# Editing a nanobody against a PadR family regulator

The starting design is a nanobody (VHH) of 114 residues, set against a PadR family transcriptional regulator from a Gemmatimonadota bacterium. All structures and outcomes here are computed, and none is confirmed by experiment.

Starting design: DVQLQESGGGLVQAGGSLRLSCAASGSISDLDLIGWWRQAPGKEREFVARIRSTGKVLLADSVKGRFTISIDSAENTLALQMNRLKPEDTAVYYCFALNGNEYWGQGTQVTVSS

Target: MVTSSPSSGRGESRMPKESLGEFEALVLLAALRLGHEAYGLLIAEEIKAIAGRATARASVYVTLRRLEKKGLITTRHEKPEDAPNGKPRRFVQVEPEAVVLVGESRRALQRMWSGIEDVLGDA

Backbone model:
């Protein structure tokens, strides 16, 4: 026996807003820092250089695919004639929704950080 | 197919200065970035500095205020000016570039004596 209740006026079947994984946030931040010419190898190097985090190219590519499936990035393939090594690059564009999510993640962490700076070694 | 050749390494006393150069085959302006990494004995290679094709510079926190990175367009060389050197700066310094692929120089030794 099944009972159904109509959802009231806010009742889209939308999932709750997803949060970003830590590495997803790093990849998005690296892409934002790099601008319109970001691609996987360059993203991996940016994370290594700034965050000091050992980063395999494969991990970045898997994460980019996941972010694209979520609609948080789009990609554009370089035309073969423009490729410097004859190997077209896959350029990444961060979508506005991803920028919002990164900002929310940062603010949430900042609120949690407040008041424990001495324990964390920031004092 | 970018070839990178470092020069300018050597022995210098703490507090001294040294200037490294990196010559590239082909135009540096066509690279996505070019920069420097270093490796001290028994340590992992670590980032030092880089310039993007846009001209944007990034320096590691450990060298900010002491090192300056620049491109000489006329000579098609990358330079790293290293001032107020410390024994901790002792390492092999590698020129590094990206252009769809990674490219590395052979390295130049910098030794800072106390």
């Amino acid at each position: 026996m099944v009972t159904s209740s109509p959802s009231s006026g806010r009742g889209e079947s939308r999932m709750p807003k997803e949060s970003l994984g830590e590495f997803e946030a790093l990849v998005l931040l690296a892409a934002l820092r790099l601008g319109h010419e970001a691609y996987g190898l360059l993203i991996a190097e940016e994370i290594k250089a700034i965050a000091g985090r050992a980063t395999a190219r494969a991990s970045v590519y898997v994460t980019l695919r996941r972010l694209e499936k979520k609609g948080l990035i789009t990609t554009r393939h370089e035309k073969p004639e423009d490729a410097p090594n004859g190997k077209p690059r896959r350029f990444v564009q961060v979508e506005p929704e991803a920028v919002v999510l990164v900002g929310e993640s940062r603010r949430a962490l900042q609120r949690m950080w407040s008041g424990i700076e001495d324990v964390l070694g920031d004092a | 197919d970018v070839q990178l050749q470092e020069s300018g390494g050597g022995l210098v006393q703490a507090g001294g200065s040294l200037r490294l150069s990196c010559a590239a085959s082909g135009s540096i302006s066509d690279l996505d970035l070019i920069g420097w990494w270093r490796q001290a004995p028994g340590k992992e290679r670590e980032f030092v500095a880089r310039i993007r094709s846009t001209g944007k510079v990034l320096l590691a926190d450990s060298v900010k205020g002491r090192f300056t990175i620049s491109i000489d367009s006329a000579e098609n060389t990358l330079a790293l000016q290293m001032n107020r050197l410390k024994p901790e700066d002792t390492a092999v310094y590698y020129c590094f570039a990206l252009n769809g692929n990674e490219y590395w120089g052979q390295g130049t030794q910098v030794t800072v004596s106390s």

Residues are numbered sequentially along each chain, not by an antibody scheme.

The nanobody lies across the target's helical stretch from L41 to I50. Binder L33 in CDR1 and F96, L98 and E102 in CDR3 cover target L41, L42 and E45, while framework W37 and F47 rest on target K48 and A49. Binder D32 and R50 form salt bridges with target R89 and E46, respectively. CDR3 also reaches the target's loop residues Y39, P84 and N85.

## Step 1: R52Y and L58Q

With R52Y and L58Q in CDR2, the modelled interaction gets much weaker. Binder R52 originally lies against target L34 and hydrogen bonds to its backbone, while binder L58 meets target I50. The variant has no reliable placement, so its contacts cannot explain the loss. The starting design stays.

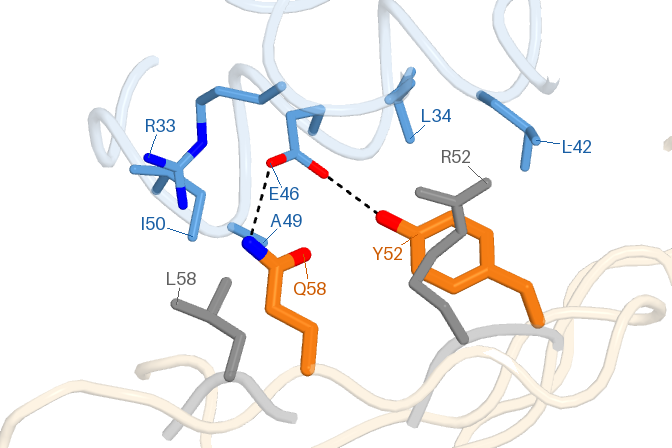
R52Y and L58Q near target L34 and I50, with old side chains gray, new ones orange and target residues blue. In every panel, a dashed line is a polar contact in that particular model; a bond that most other predictions lack is treated as absent in the text.

## Step 2: L58A, N99L and G100S

L58A in CDR2, with N99L and G100S in CDR3, is predicted to improve binding. Binder S100 keeps the backbone hydrogen bond to target Y39, and now also rests on target K87 and bonds to its backbone. Binder L99 stays against target P84 without the backbone bond to N85, and binder A58 only grazes target A49 and I50.

A small polar side chain at 100 may help secure the target loop, although no edit is tested alone. All three carry forward.

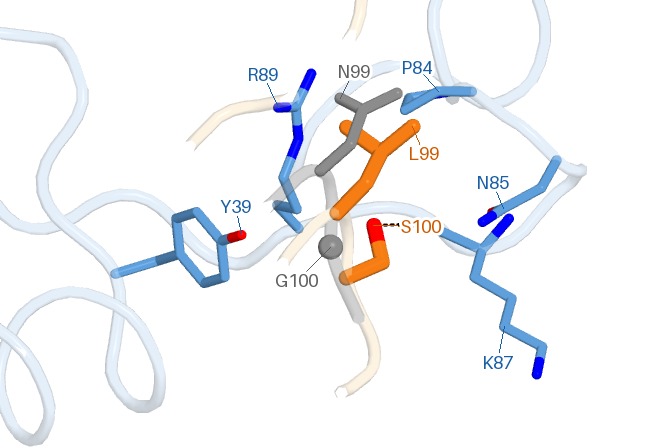
G100S and N99L beside target Y39, P84, N85 and K87.

## Step 3: L33K

Computed binding goes down with L33K in CDR1. Like leucine, the lysine lies against target L42 and E45, and it adds salt bridges to target E45 and E46. Elsewhere, binder R50 comes close to the similarly charged target R33. New salt bridges are no guarantee of a gain: stripping water from a charge beside L42 may cost more than they return. Leucine stays.

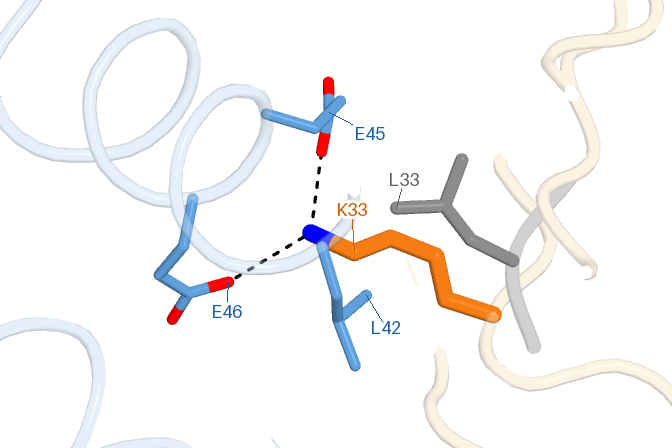
L33K with target L42, E45 and E46.

## Step 4: L98I

L98I in CDR3 makes the modelled interaction stronger. In the best design so far, the leucine touches target Y39, L41, L42 and E45, and isoleucine keeps all but Y39. The contacts alone do not explain the gain, but branching closer to the backbone may fit this largely nonpolar patch better. The edit is kept.

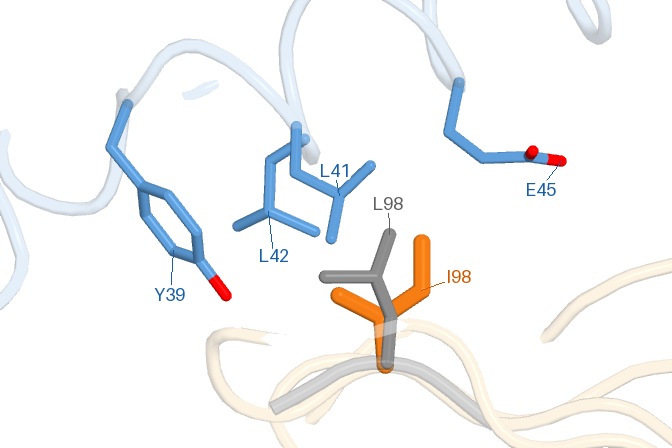
L98I among target Y39, L41, L42 and E45.

## Step 5: R50Y, N101H and Y103D

Together, R50Y in CDR2 and N101H and Y103D in CDR3 are predicted to impair binding. Binder Y50 trades the salt bridge to target E46 for a hydrogen bond and contact with target A49. Binder H101 adds a hydrogen bond to target K87, but binder D103 loses the tyrosine's bond to target N85. Either loss could matter, and the set is dropped.

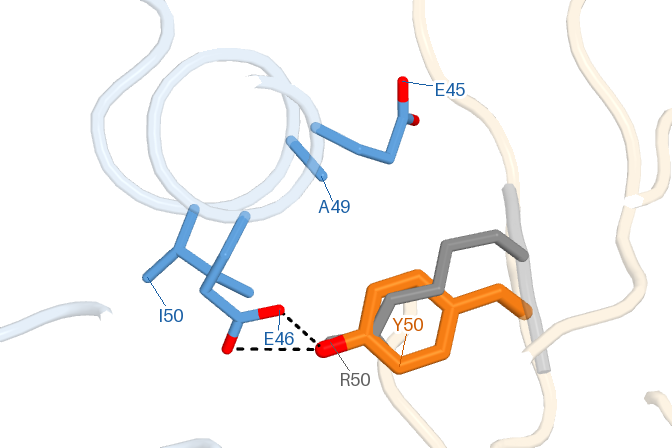
R50Y near target E46 and A49.

## Step 6: R52Y and E102D

R52Y in CDR2 and E102D in CDR3 leave computed binding about the same. Binder Y52 still meets target L34, but exchanges the arginine's salt bridge to target E37 and bonds to the R33 and L34 backbone for a hydrogen bond to E46. Binder D102 leaves target L41 and pairs with target R57.

Gains and losses may cancel, and neither edit is kept. Since tyrosine is tolerated here, L58Q or the combination may account for step 1.

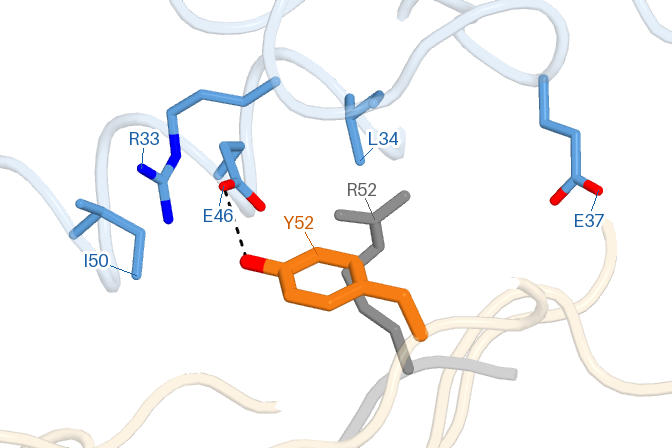
R52Y with target R33, L34, E37 and E46.

## Step 7: R52K and S100L

Computed binding falls sharply with R52K in CDR2 and S100L in CDR3. Binder K52 keeps the positive charge but only brushes target R33 and L34. Binder L100 spreads over target P84, K87 and R89 yet lacks serine's bond to the K87 backbone, and binder Y103 loses its bond to target N85. Both sites may contribute, and both edits are discarded.

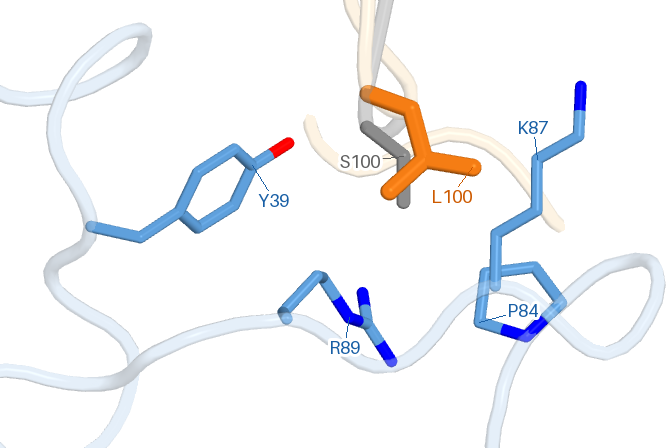
S100L beside target Y39, P84, K87 and R89.

## Step 8: V57T

V57T in CDR2 makes no appreciable difference to the modelled interaction. Neither valine nor the similarly shaped threonine has a lasting contact with the target, so the new hydroxyl probably finds no partner there. Valine remains.

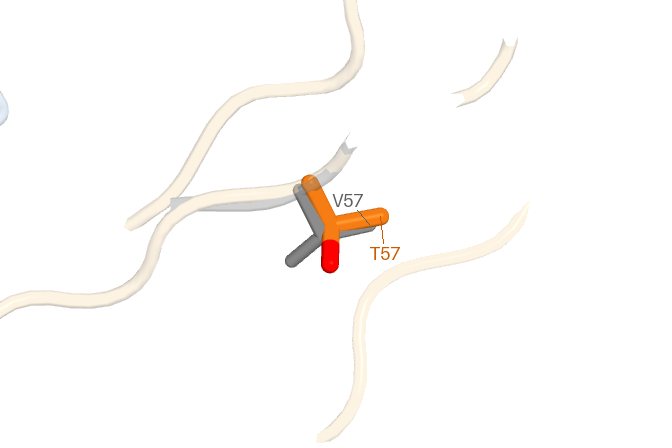
V57T, with no target residue near enough to be drawn.

## Step 9: L33R and E102V

L33R in CDR1 with E102V in CDR3 is predicted to impair binding severely. Beforehand, binder L33 rests on target L42 and E45, and binder E102 on target L41. The variant's position is too uncertain to read new contacts. A positive charge at binder position 33 echoes step 3, but valine may share responsibility. Neither is retained.

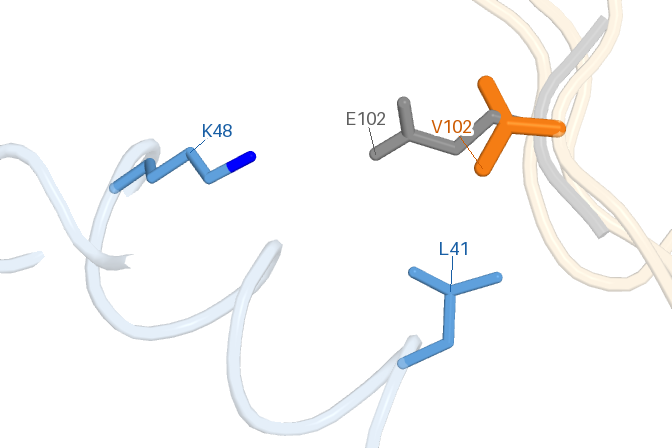
E102V near target L41 and K48, overlaid on the earlier design's pose.

## Step 10: S100K

The modelled interaction gets weaker with S100K in CDR3. The lysine keeps the backbone bond to target Y39, lies along target K87 and R89, and bonds to the backbone of target P88 instead of K87. Binder Y103 again loses target N85. As leucine brings the same loss in step 7, a larger side chain may shift how the loops meet, and lysine also adds positive charge among basic residues. Serine stays.

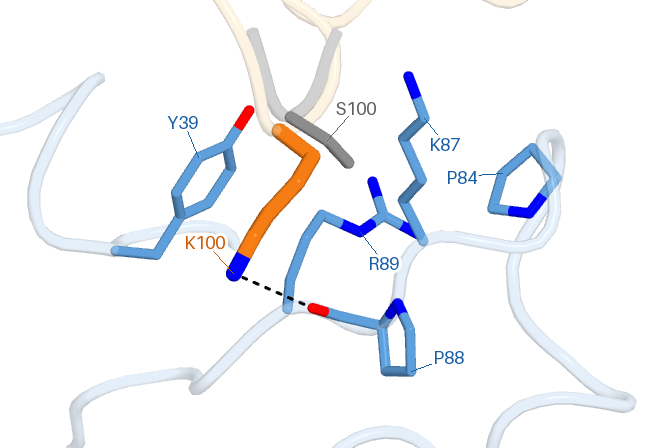
S100K with target Y39, K87, P88 and R89.

## Step 11: S53L, S100Q and E102G

S53L in CDR2, with S100Q and E102G in CDR3, sends computed binding far down. The edits replace binder S53, which hydrogen bonds to target E37, binder S100, which holds target K87, and binder E102, which touches target L41. No dependable arrangement emerges to show which change matters most, and all are rejected.

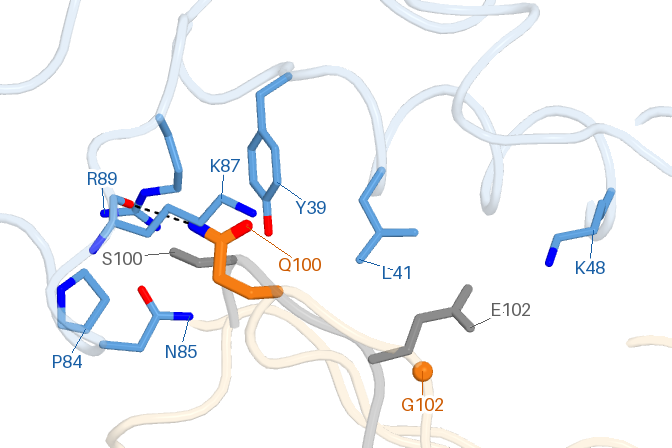
S100Q and E102G near target Y39, L41 and K87.

## Step 12: S100I and E102V

The CDR3 pair S100I and E102V makes the modelled interaction much weaker. Isoleucine has no hydroxyl to offer target K87, and valine has less reach toward target L41 than glutamate. These are only possible reasons, because the variant cannot be placed with confidence. The best design so far is unchanged.

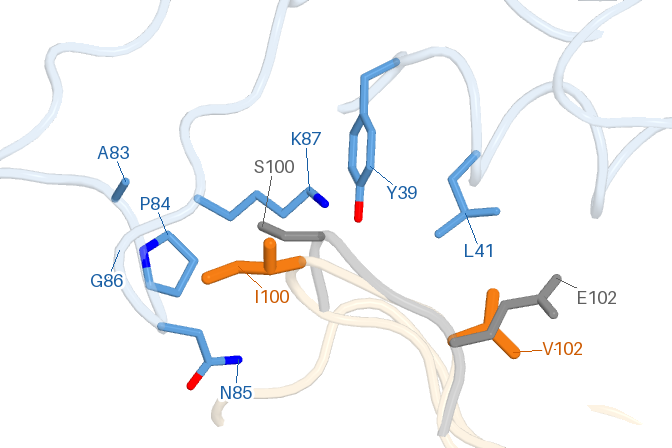
S100I and E102V near target Y39, L41 and K87, overlaid on the earlier design's pose.

## Step 13: I98N

I98N in CDR3 is predicted to impair binding greatly. Isoleucine sits against target L41, L42 and E45, whereas the asparagine variant finds no convincing position. Asparagine is close in size but polar, and the target's leucine side chains cannot satisfy its amide. This single edit suggests that the interface depends on nonpolar contact here, and isoleucine stays.

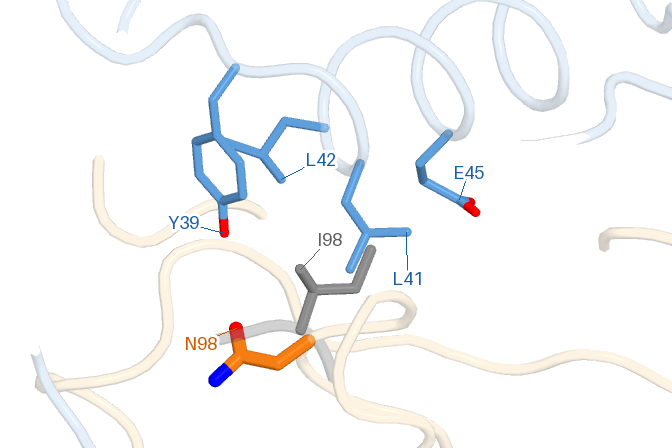
I98N near target L41, L42 and E45, overlaid on the earlier design's pose.

## Step 14: R52L and N101D

Computed binding goes up with R52L in CDR2 and N101D in CDR3. Binder L52 gives up the arginine's polar contacts but stays against target L34, a natural partner for leucine. Binder D101 turns simple contact with target K87 into a salt bridge, and framework W37 gains contact with target A49. Better matched chemistry at either site could explain the result. Both edits carry forward.

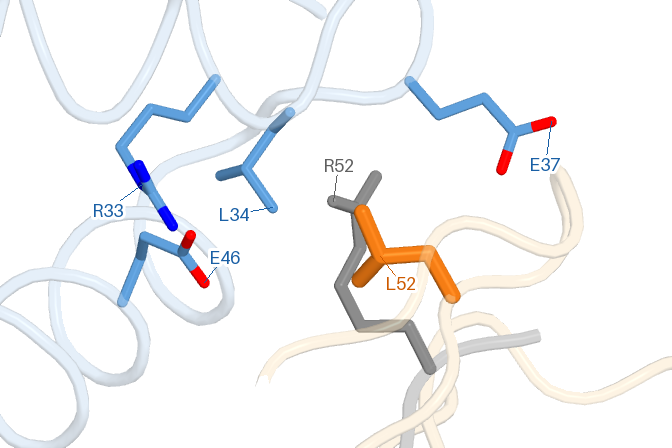
R52L with target R33, L34 and E37.

## Step 15: L33P

With L33P in CDR1, the modelled interaction becomes far weaker. Proline hardly reaches target L42, which the leucine covers. Neighboring binder D32 also loses its hydrogen bond to target Y39 and its contact with Y39 and L42. Proline restricts the backbone, so it may reshape the loop as well as shorten the side chain. The edit is dropped.

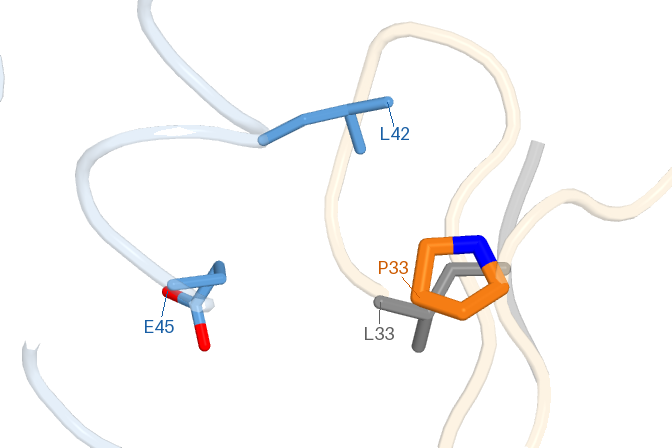
P33 replacing L33 (L33P) beside target L42 and E45.

## Step 16: S53L and E102F

S53L in CDR2 and E102F in CDR3 lower computed binding. Binder L53 loses the hydrogen bond to target E37. Binder F102 lies against target L41 and E45 but forfeits the salt bridges that glutamate now makes with target K48 and R57. Binder W37 and F96 also lose target E45. The added nonpolar surface apparently does not repay these losses, and neither edit is kept.

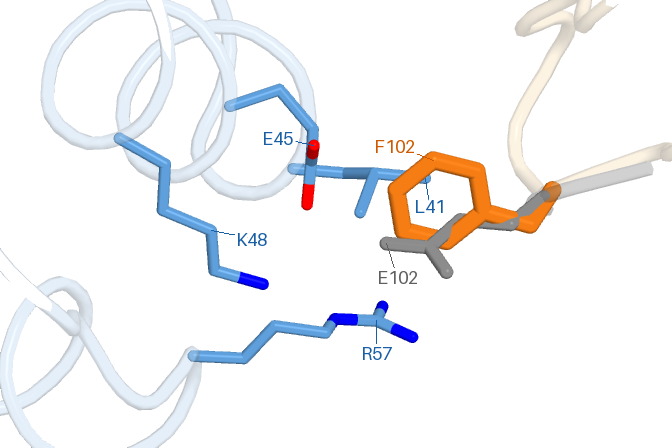
E102F among target L41, E45, K48 and R57.

## Step 17: S53A and I98F

The modelled interaction weakens with S53A in CDR2 and I98F in CDR3. Alanine cannot make serine's bond to target E37. Binder F98 meets the same target residues as isoleucine, L41, L42 and E45, but binder E102 loses target L41, and binder L99 loses a backbone bond to target N85, present in the best design so far. The ring may crowd CDR3, though the missing hydroxyl could also be responsible. Both are discarded.

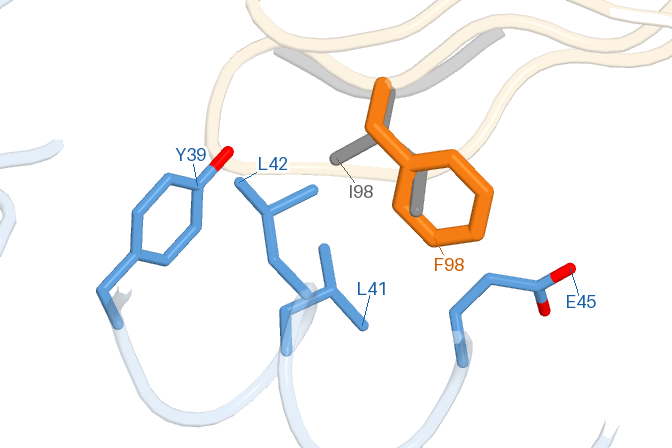
I98F against target L41, L42 and E45.

## Step 18: D32S, L33F and D101K

D32S and L33F in CDR1, with D101K in CDR3, are predicted to impair binding. Binder S32 keeps target Y39 but has a hydrogen bond to target R89 in place of a salt bridge. Binder F33 covers target L42 and E45. Binder K101 loses the pairing with target K87, and CDR3's backbone bonds rearrange. Removing acidic partners for the target's basic loop is a plausible cause, and the set is not kept.

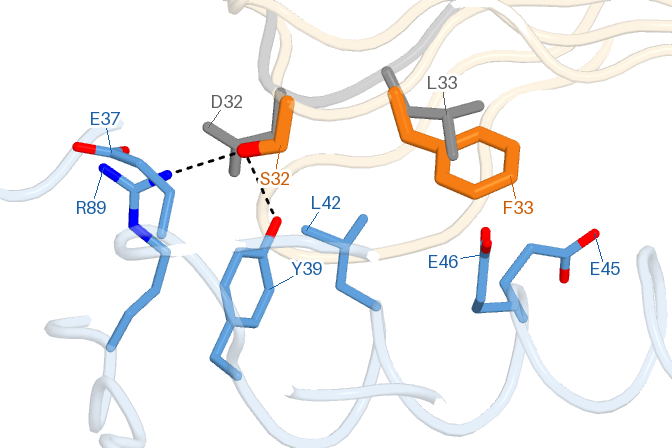
D32S and L33F near target Y39, L42, E45 and R89.

## The final design and what the target favors

The best design overall comes from step 14 and carries R52L, L58A, L98I, N99L, G100S and N101D. Its predicted binding is much stronger than that of the start, and its interface is modelled with confidence.

Final design: DVQLQESGGGLVQAGGSLRLSCAASGSISDLDLIGWWRQAPGKEREFVARILSTGKVALADSVKGRFTISIDSAENTLALQMNRLKPEDTAVYYCFAILSDEYWGQGTQVTVSS

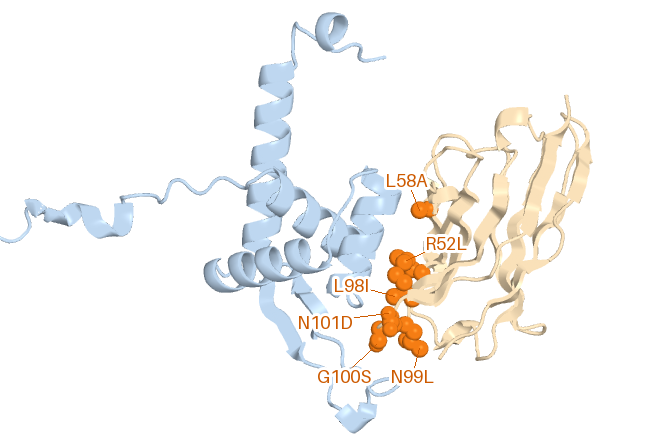
The whole final complex, with the target pale blue, the binder pale orange and side chains that differ from the start as orange spheres.

The predictions favor aliphatic side chains over target L41 and L42: isoleucine at binder position 98 and leucine at 33, both supported by single edits. Framework W37 and F47, never edited, cover the helix further along, and binder L52 meets target L34.

Around this center, they favor small or charge-matched partners. Serine at binder position 100 fits beside target Y39 and K87. Acidic binder residues face basic ones on the target: D32 with R89, D101 with K87, and E102 with K48 and R57. Binder R50 pairs with target E46, and binder S53 and Y103 hydrogen bond to target E37 and N85. Apart from position 100, the evidence for these comes only from combined edits.

The predictions argue against positive charge or proline at binder position 33, a polar amide at 98, side chains larger than serine at 100 and, less certainly, removing the acids that face the target's lysines and arginines.